Mutating an antibody Fv against a Pseudomonas DUF6957 family protein

The surface this antibody Fv covers on its target, a DUF6957 family protein from Pseudomonas, spans helices, strands and loops, mixing aromatic and aliphatic side chains with charged ones.

Target sequence: MAAKTFPGKAFCVVKQWILIDLTVTPVEREKLTSLGLLPMTLFAHEIVLDSKGRFQSGMWVRSNFGKSFTEDYMFETKSTVYLLWGSGLRKEASIGAAFSMKAA

Starting Fv: VH: QVQLVQSGAEVKKPGASVKLSCKASGFTFTDNYISWVRQAPGQGLEWMGEIMPEIGDTNYAQKFQGRVTITADTSTSTAYMELSSLRSEDTAVYYCARREMPEDFGPSTKKYDYLDSWGQGTLVTVSS VL: DIQMTQSPSSLSASVGDKVTITCHASQGISNYLAWYQQKPGKAPKPLIYAASSLQSGVPSRFSGGGSGADYTLTISSLQPEDFATYYCQQHYSIPWTFGQGTKVEIK

The predicted pose of the binder on its target:
């Protein structure tokens, strides 16, 4: 599915994921929209598979801004389509908090 | 080659404001954070805040909240820091520095989120 | 906020000595620890990131170690150009915070 919809783009199957709705100002939202971006980012505690081998299975990952979120499981960024496997969380955070998240 | 070139030294009286500039070259200005760090004479380094130039998002250290304003002009690749209500203890060298922002961050990309390139510093002297 | 405490605040050493500086974080920081070198009148220069990874162009006599909340910078054989002030900085979470510095002086 992801390879057909986003040909040539990396895909990354993730578990224990958190979709983050970014708390942005109206000016920030306008800038994101003009760039084709969503005020959303992803943090996942566990990579199951990364199609281009950039990250090892079992590692965590943090994305940049989303471009699209479709069918409740395909979170697209500039570099990657994240395939959200299993249950996860949806949270709100500032851009600064979201873009500094790390796991142990 | 990554460069951050800062504006010249400033002398201010207490209660005034100062606005410093930091011009970037040799990297994609919009894909990074620009931080401001100060150092009072004989003292350590103190992070003041940062900006993501593409979006304009800012983070400020609590100590400076309400007095510091960080802005960016993407058309000139320049970040600015304005500090208001100056006091003598604001006498310091002010640095800008780059914090690189990757597309995907994980354990194998730990080389991000530190200050990997620094400007030359700008001395601000606040005296009556 | 994560507080960073360096030890010692200063030290005197001779060329060829092994020097060790410690940095303590007020919580675990998962090896997100950078070291900077600063000479008088100059901007800080990055040496180490991620606790133990050398920045490009940094001599191999510099090394970083530690984990959790406690980290070290080691200079295996001190050279004349290494007399400077050294700062640790956590890059684990905002706000980014620095240690107070360690001045390394010629004996």
């Amino acid at each position: 599915m992801a390879a057909k919809t986003f040909p040539g783009k990396a895909f990354c199957v993730v578990k224990q994921w958190i979709l983050i709705d970014l708390t942005v100002t109206p000016v920030e939202r306008e800038k994101l929209t003009s760039l084709g971006l969503l005020p959303m980012t992803l943090f996942a505690h566990e990579i199951v598979l990364d199609s281009k081998g950039r990250f090892q299975s079992g590692m965590w990952v943090r994305s940049n801004f989303g471009k699209s979120f479709t069918e409740d499981y395909m979170f697209e960024t500039k570099s990657t389509v994240y395939l959200l496997w299993g249950s996860g969380l949806r949270k709100e955070a500032s851009i600064g908090a979201a873009f500094s998240m790390k796991a142990a | 080659q990554v460069q951050l070139v800062q504006s010249g030294a400033e002398v201010k009286k207490p209660g005034a404001s100062v606005k410093l500039s930091c011009k970037a070259s040799g990297f994609t200005f919009t894909d990074n954070y620009i931080s401001w760090v100060r150092q009072a004479p004989g003292q350590g380094l103190e992070w003041m805040g940062e900006i993501m130039p593409e979006i304009g998002d800012t983070n400020y250290a609590q100590k400076f909240q309400g007095r510091v304003t960080i802005t960016a002009d993407t058309s000139t690749s320049t970040a600015y820091m304005e500090l208001s209500s100056l006091r003598s203890e604001d006498t310091a060298v002010y640095y800008c520095a780059r914090r690189e922002m990757p597309e995907d961050f994980g354990p194998s990309t730990k080389k991000y989120d530190y200050l990997d390139s620094w400007g030359q510093g700008t001395l601000v002297t606040v005296s009556s | 906020d994560i507080q960073m405490t360096q030890s010692p605040s200063s030290l005197s050493a001779s060329v060829g000595d092994k020097v060790t500086i410690t940095c303590h974080a007020s919580q675990g920081i998962s090896n997100y620890l950078a070291w900077y070198q600063q000479k008088p009148g100059k901007a800080p220069k990055p040496l180490i990131y991620a606790a133990s990874s050398l920045q490009s162009g940094v001599p191999s006599r510099f090394s970083g170690g530690g984990s959790g909340a406690d980290y070290t910078l080691t200079i295996s054989s001190l050279q004349p150009e290494d007399f400077a002030t050294y700062y640790c900085q956590q890059h684990y979470s905002i706000p980014w915070t620095f240690g107070q510095g360690t001045k390394v002086e010629i004996k």

All structures here are computed, and the binding effects estimated from them have not been tested at the bench. Numbering is sequential along each chain rather than by an antibody scheme. Binder residues are marked VH or VL, and each trial mutates the reference, the best design so far.

Initially, CDR-H2 lies against target Glu28, Leu32, Leu35, Phe65, Ile95 and Phe99. CDR-H3 runs along target Trp60, Arg62 and Asn64 and reaches Arg54, while VL meets target Lys102.

1. Under VH Gly56Leu/Gly106Ser/Ser108Asn/Asp113Arg, the interface is predicted to become much weaker. VH Asp113 forms salt bridges with target Arg62 and Lys102, so an arginine there plausibly meets repulsion. The other replaced residues only graze the target. The mutant cannot be placed reliably, which leaves its contacts unknown and the cause uncertain.

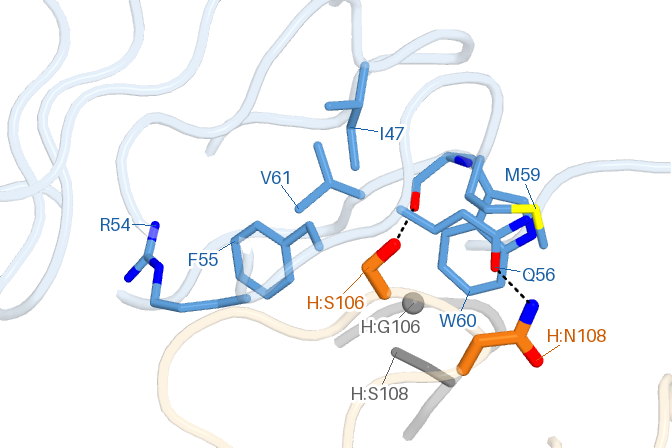
VH Gly106Ser/Ser108Asn near target Arg54, Phe55 and Trp60, with old side chains gray, new ones orange and target residues blue. Each close-up shows one of several predicted models, with close polar atoms joined by dashes; the text counts only contacts that most of the models share.

2. The binder receives VH Phe105Leu and VL Tyr32Arg, and the predicted outcome for binding is a decline. VH Leu105 keeps the contacts with target Trp60 and Arg62 but no longer reaches Lys102. VL Arg32 sets a positive charge beside that lysine, where the tyrosine ring rested. Either change could make the lysine's surroundings less hospitable.

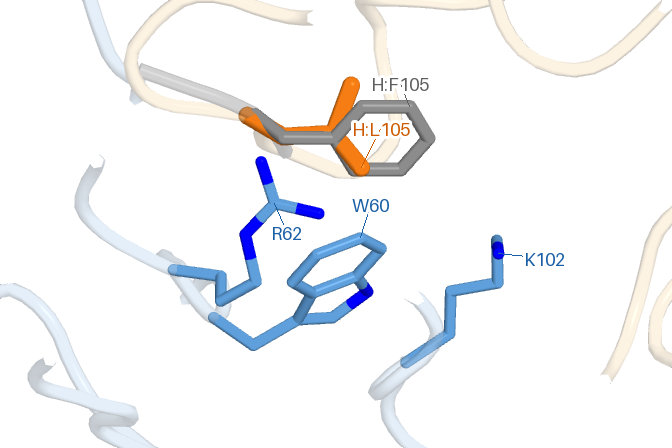
VH Phe105Leu with target Trp60, Arg62 and Lys102.

3. If VH Arg99Tyr/Glu103Thr and VL Ser30Phe/Trp96Ile are engineered in, the target is expected to find the Fv a looser partner. VH Thr103 lacks the glutamate's backbone hydrogen bond to target Asn64 and its contact with Lys78, and VH Asp104 loses its salt bridge to target Arg54. VL Phe30 gains contact with target Ala104, apparently too little to compensate.

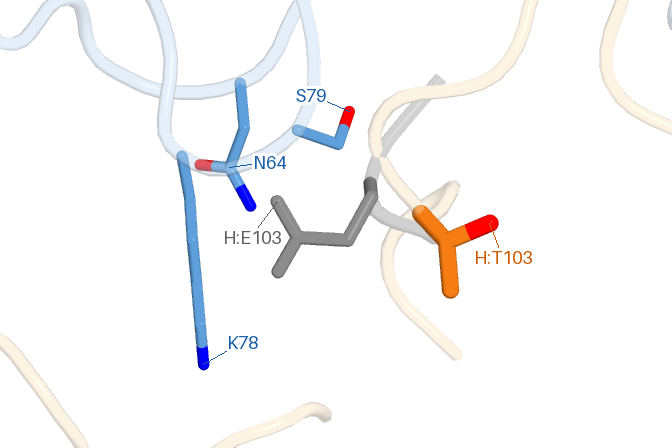
VH Glu103Thr with target Asn64, Lys78 and Ser79.

4. Introducing VH Tyr33Lys and VL Tyr92Leu keeps predicted affinity about the same, and the reference stands. VH Tyr33 only brushes target Ile95 and Phe99, so there is little contact to lose. VL Leu92 no longer leans on target Lys102 but retains the backbone hydrogen bond to it, which needs no aromatic ring.

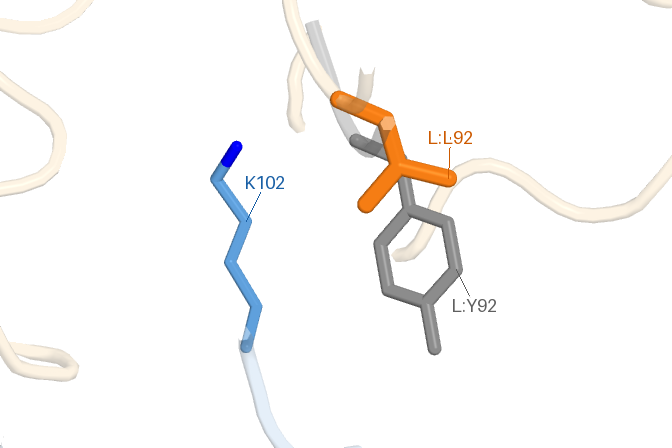
VL Tyr92Leu beside target Lys102.

5. With VH Asp113Leu and VL Tyr32Met, the modelled interface becomes neither stronger nor weaker, and the pair is not kept. VL Met32 lies against target Lys102 as the tyrosine does. VH Leu113 gives up the salt bridges to target Arg62 and Lys102, which suggests they are dispensable, unless the methionine offsets their loss.

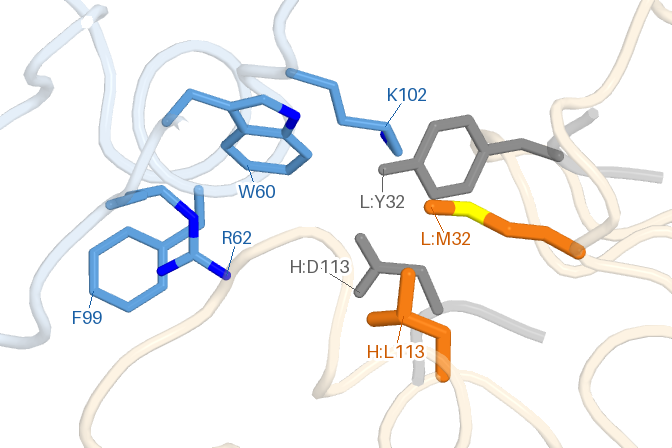
VH Asp113Leu and VL Tyr32Met with target Trp60, Arg62 and Lys102.

6. The mutations are VH Ile55Leu/Gly106Tyr and VL Ser30Asn/Ile94Val, and computed binding declines. VH Leu55 stays on target Leu32 and Phe65, and VH Tyr106 gains a backbone hydrogen bond with target Arg62. However, VH Glu103 loses its hold on target Asn64 and Lys78, and VH Asp104 its bridge to target Arg54. A bulky residue replacing glycine may rearrange the loop.

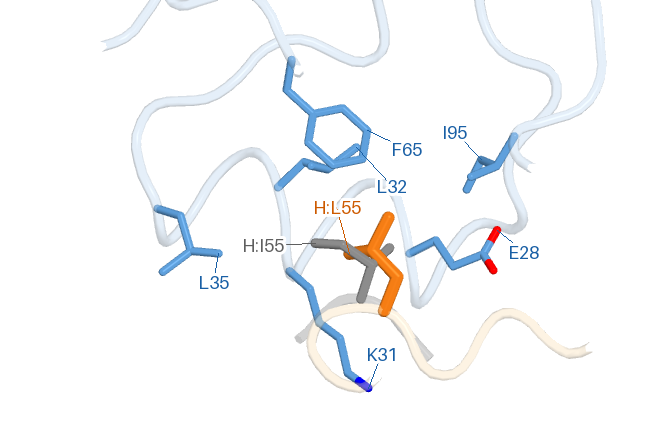
VH Ile55Leu among target Glu28, Lys31, Leu32 and Phe65.

7. If the Fv carries VH Met101Leu/Phe105Arg/Asp113Asn and VL Trp96Met, it is predicted to be a far looser partner. No dependable complex emerges, so only the old contacts offer a clue. VH Phe105 sits among target Trp60, Arg62 and Lys102, where arginine would face like charges just as the balancing charge of VH Asp113 disappears.

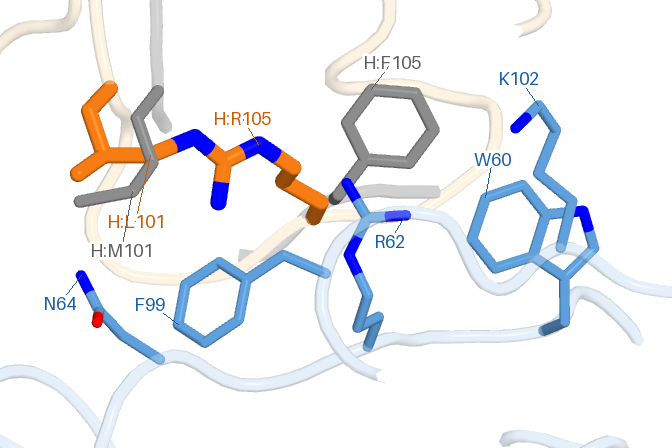
VH Met101Leu/Phe105Arg with target Trp60, Arg62, Phe99 and Lys102.

8. Introducing VH Met101Leu/Asp104Glu raises predicted affinity, and this design becomes the reference. VH Leu101 preserves the hydrophobic contact with target Phe99. VH Glu104 still engages target Arg54, Phe55 and Ser79, while trading a hydrogen bond from Tyr82 to Thr80. Next door, VH Glu103 gains hydrogen bonds to target Asn64 and the Lys78 backbone. The longer acid may let the loop settle better, though neither mutation is tested alone.

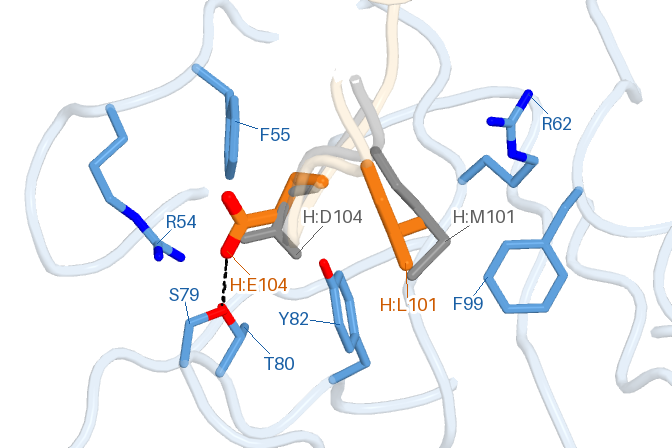
VH Met101Leu/Asp104Glu with target Arg54, Ser79, Thr80 and Phe99.

9. Under VH Tyr33Arg/Asn59Glu/Leu101Thr/Glu104Asp, the interface is expected to weaken. VH Asp104 maintains the bridge to target Arg54, and VH Glu59 adds a hydrogen bond to the target Gly96 backbone. The visible loss is at VH 101, where the small, polar threonine falls out of contact with target Phe99, a possible contributor to the decline.

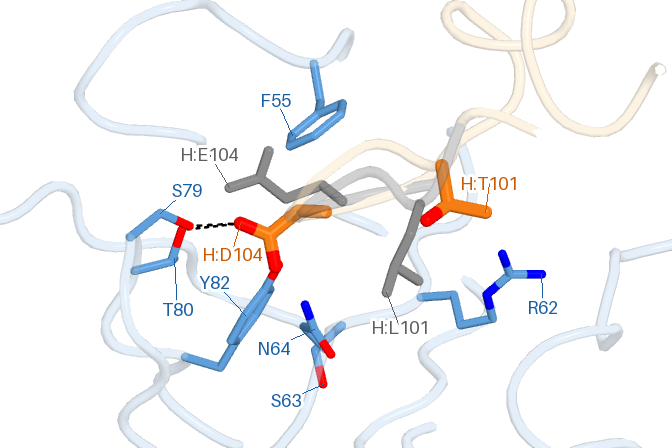
VH Leu101Thr/Glu104Asp with target Phe55, Ser79, Thr80 and Tyr82.

10. VH Glu103Arg and VL Ser30Asn go into the binder, and the predicted result is poorer binding. VH Glu103 hydrogen-bonds to target Asn64 and the Lys78 backbone; arginine instead brings positive charge close to that lysine. The Fv shifts, and VH Glu104 loses target Arg54 and Phe55. Repulsion seems the likelier cause, since VL Asn30 hardly reaches the target.

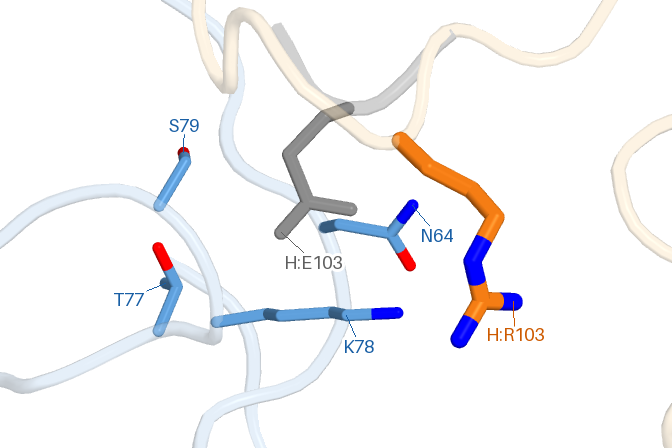
VH Glu103Arg with target Asn64, Thr77, Lys78 and Ser79.

11. If VH Tyr33Asn/Phe105Leu is built in, the target is predicted to hold the Fv more loosely. Here VH Leu105 retains target Trp60, Arg62 and Lys102, while VH Leu101 loses target Phe99, which VH Tyr33 also skims in the reference. Leucine may fill the phenylalanine's site less completely, but the contacts do not settle the matter.

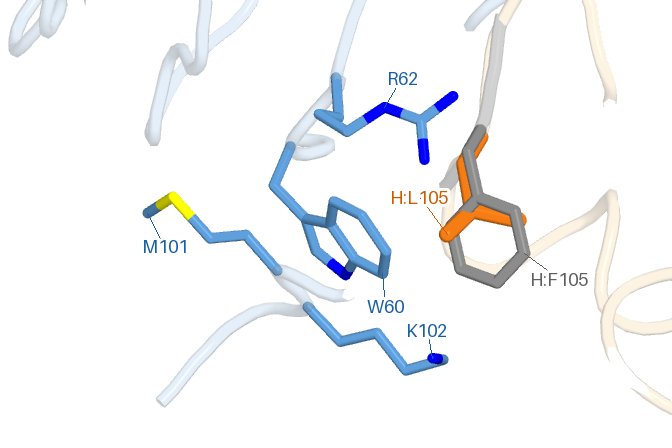
VH Phe105Leu with target Trp60, Arg62, Met101 and Lys102.

12. Introducing VH Tyr33Ser/Pro102Leu leaves computed affinity roughly level, so the reference is unchanged. Neither position has more than glancing contact before or after. VH Leu101 again loses target Phe99, while VH Glu103 gains a hydrogen bond to target Thr77, so losing that hydrophobic contact is not always decisive.

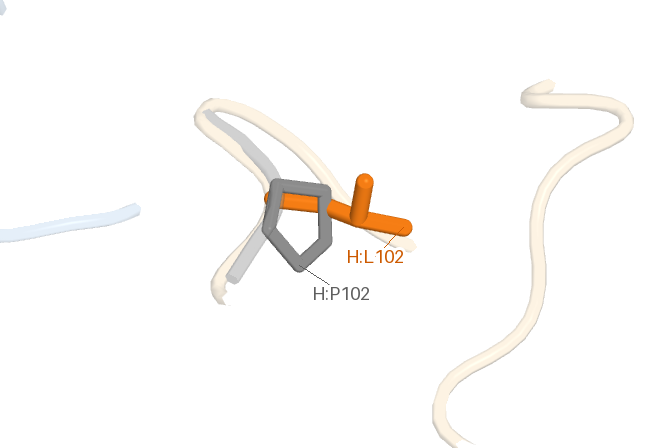
VH Pro102Leu, with no target residue near enough to draw.

13. Under VH Asp57Ser and VL Tyr32Phe, the modelled interface becomes stronger, and both pass into the reference. VH Asp57 sits near target Glu28, acid against acid; serine replaces that pairing with a hydrogen bond and stays against target Ile95. VL Phe32 keeps target Lys102 and adds contact with Trp60. Charge relief and aromatic packing could both contribute.

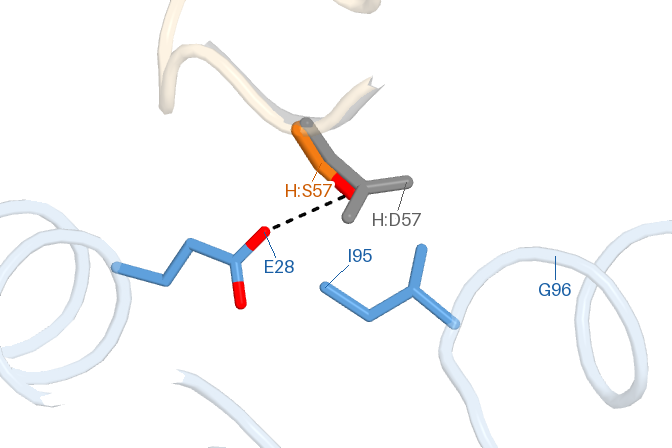
VH Asp57Ser with target Glu28, Ile95 and Gly96.

14. The binder takes VH Ser57Asn/Glu103Phe/Glu104Tyr and VL Tyr92Asp, and predicted binding falls sharply. VH Asn57 still hydrogen-bonds to target Glu28, and VL Asp92 keeps its backbone bond to target Lys102. The new CDR-H3 aromatics, however, forfeit the bridge to target Arg54 and the hydrogen bonds to Asn64, Ser79 and Thr80. This polar patch probably suits large rings poorly.

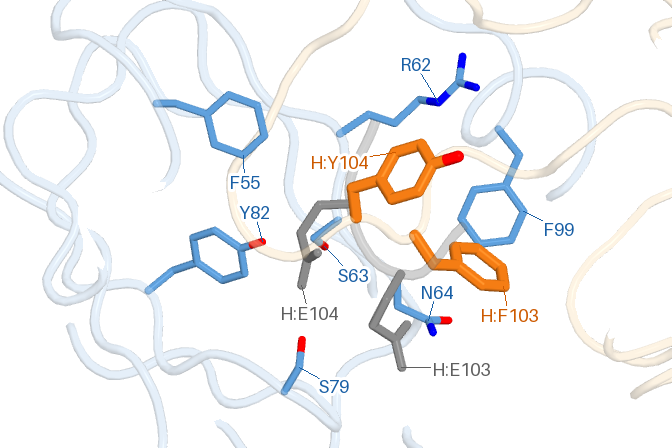
VH Glu103Phe/Glu104Tyr with target Phe55, Arg62, Asn64 and Ser79.

15. If VH Pro102Lys/Glu103Tyr/Phe105Leu and VL Tyr92Leu are engineered in, the expected result is a much looser partner. VH Tyr103 pairs its backbone with target Ser63 instead of Asn64 and leaves Lys78 and Ser79. VH Leu105 loses the backbone bond to target Arg62 and merely skims its site. CDR-H3 appears to slip out of register.

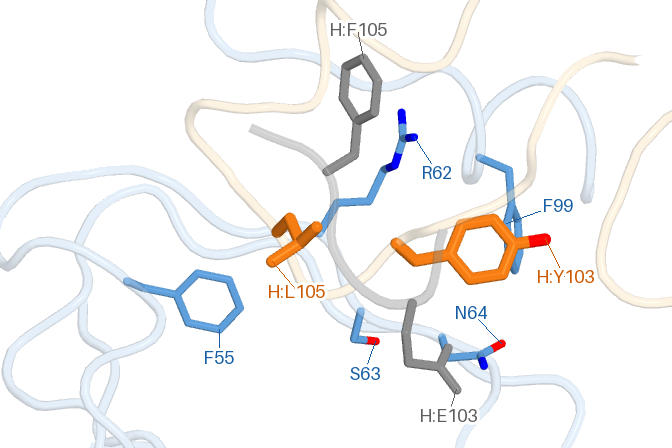
VH Glu103Tyr/Phe105Leu near target Arg62, Ser63 and Asn64, with the old binder laid onto the new pose.

16. Introducing VH Met52Leu/Ser57Asn/Asp113Asn and VL Ile94Val greatly lowers predicted affinity. VH Met52 spans target Phe65, Ile95 and Phe99, whereas the shorter, branched leucine reaches only Phe65. VH Asn113 loses the salt bridge to target Lys102, and the other mutated positions keep their contacts. Given trial 5, lost hydrophobic packing is the stronger suspect, although it is not isolated.

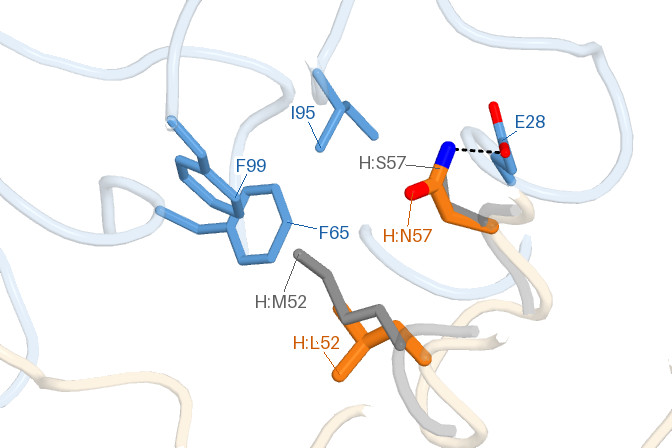
VH Met52Leu/Ser57Asn with target Glu28, Phe65, Ile95 and Phe99.

17. Under VH Glu54Leu/Pro102Lys and VL His91Leu/Pro95Ser, the interface is predicted to strengthen, giving a new reference. VH Glu54 holds a charged side chain against target Leu35; leucine matches that hydrophobic surface and also reaches target Phe65. The other mutated positions keep their previous relation to the target, while VH Glu103 gains hydrogen bonds along target Thr77 to Ser79. VH Leu54 offers the simplest explanation, but the credit belongs to the set.

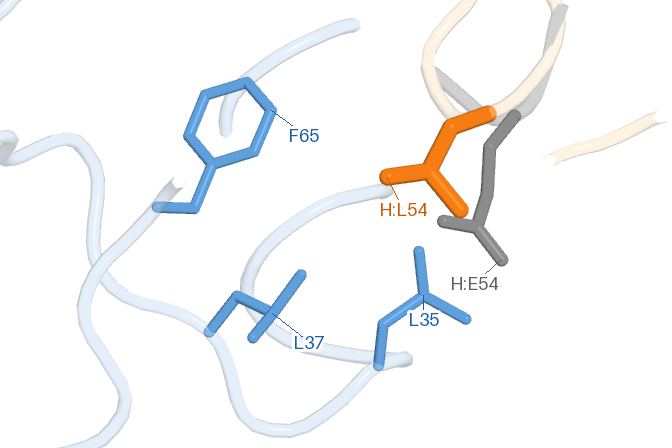
VH Glu54Leu with target Leu35, Leu37 and Phe65.

The best design overall comes from trial 17 and is predicted to bind far better than the start. It carries VH Glu54Leu/Asp57Ser/Met101Leu/Pro102Lys/Asp104Glu and VL Tyr32Phe/His91Leu/Pro95Ser.

Final Fv: VH: QVQLVQSGAEVKKPGASVKLSCKASGFTFTDNYISWVRQAPGQGLEWMGEIMPLIGSTNYAQKFQGRVTITADTSTSTAYMELSSLRSEDTAVYYCARRELKEEFGPSTKKYDYLDSWGQGTLVTVSS VL: DIQMTQSPSSLSASVGDKVTITCHASQGISNFLAWYQQKPGKAPKPLIYAASSLQSGVPSRFSGGGSGADYTLTISSLQPEDFATYYCQQLYSISWTFGQGTKVEIK

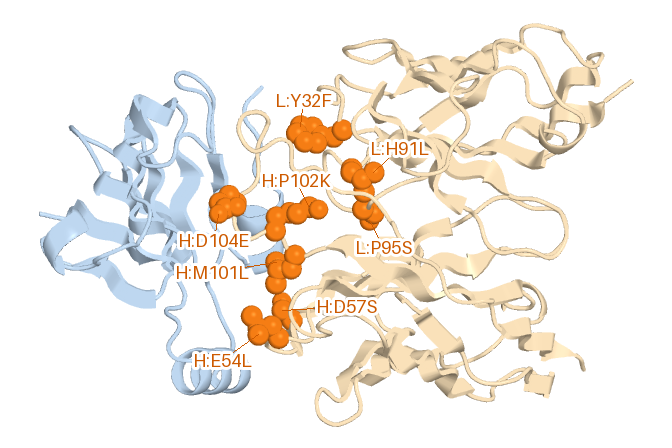
The final complex, with the target pale blue, the binder pale orange and side chains that differ from the start as orange spheres.

The predictions favor a CDR-H3 whose backbone pairs with target Arg62 and Asn64. That loop does best with glutamate at VH 103 for target Asn64 and Thr77 to Ser79, glutamate at VH 104 for target Arg54, and phenylalanine at VH 105 among target Trp60, Arg62 and Lys102. Across the target's hydrophobic patch of Leu32, Leu35, Phe65 and Phe99, they favor nonpolar side chains: VH Met52, Leu54, Ile55 and Leu101. A small, neutral hydrogen-bonding residue at VH 57 suits target Glu28, and phenylalanine at VL 32 suits target Trp60 and Lys102, with the VL 91 and 92 backbones also holding that lysine.

Because mutations always come in groups, these preferences are inferences. The things to avoid appear to be positive charge near target Arg62, Lys78 or Lys102, acid beside target Glu28 or Leu35, and bulky aromatics at VH 103, 104 or 106 that disturb the polar contacts of CDR-H3.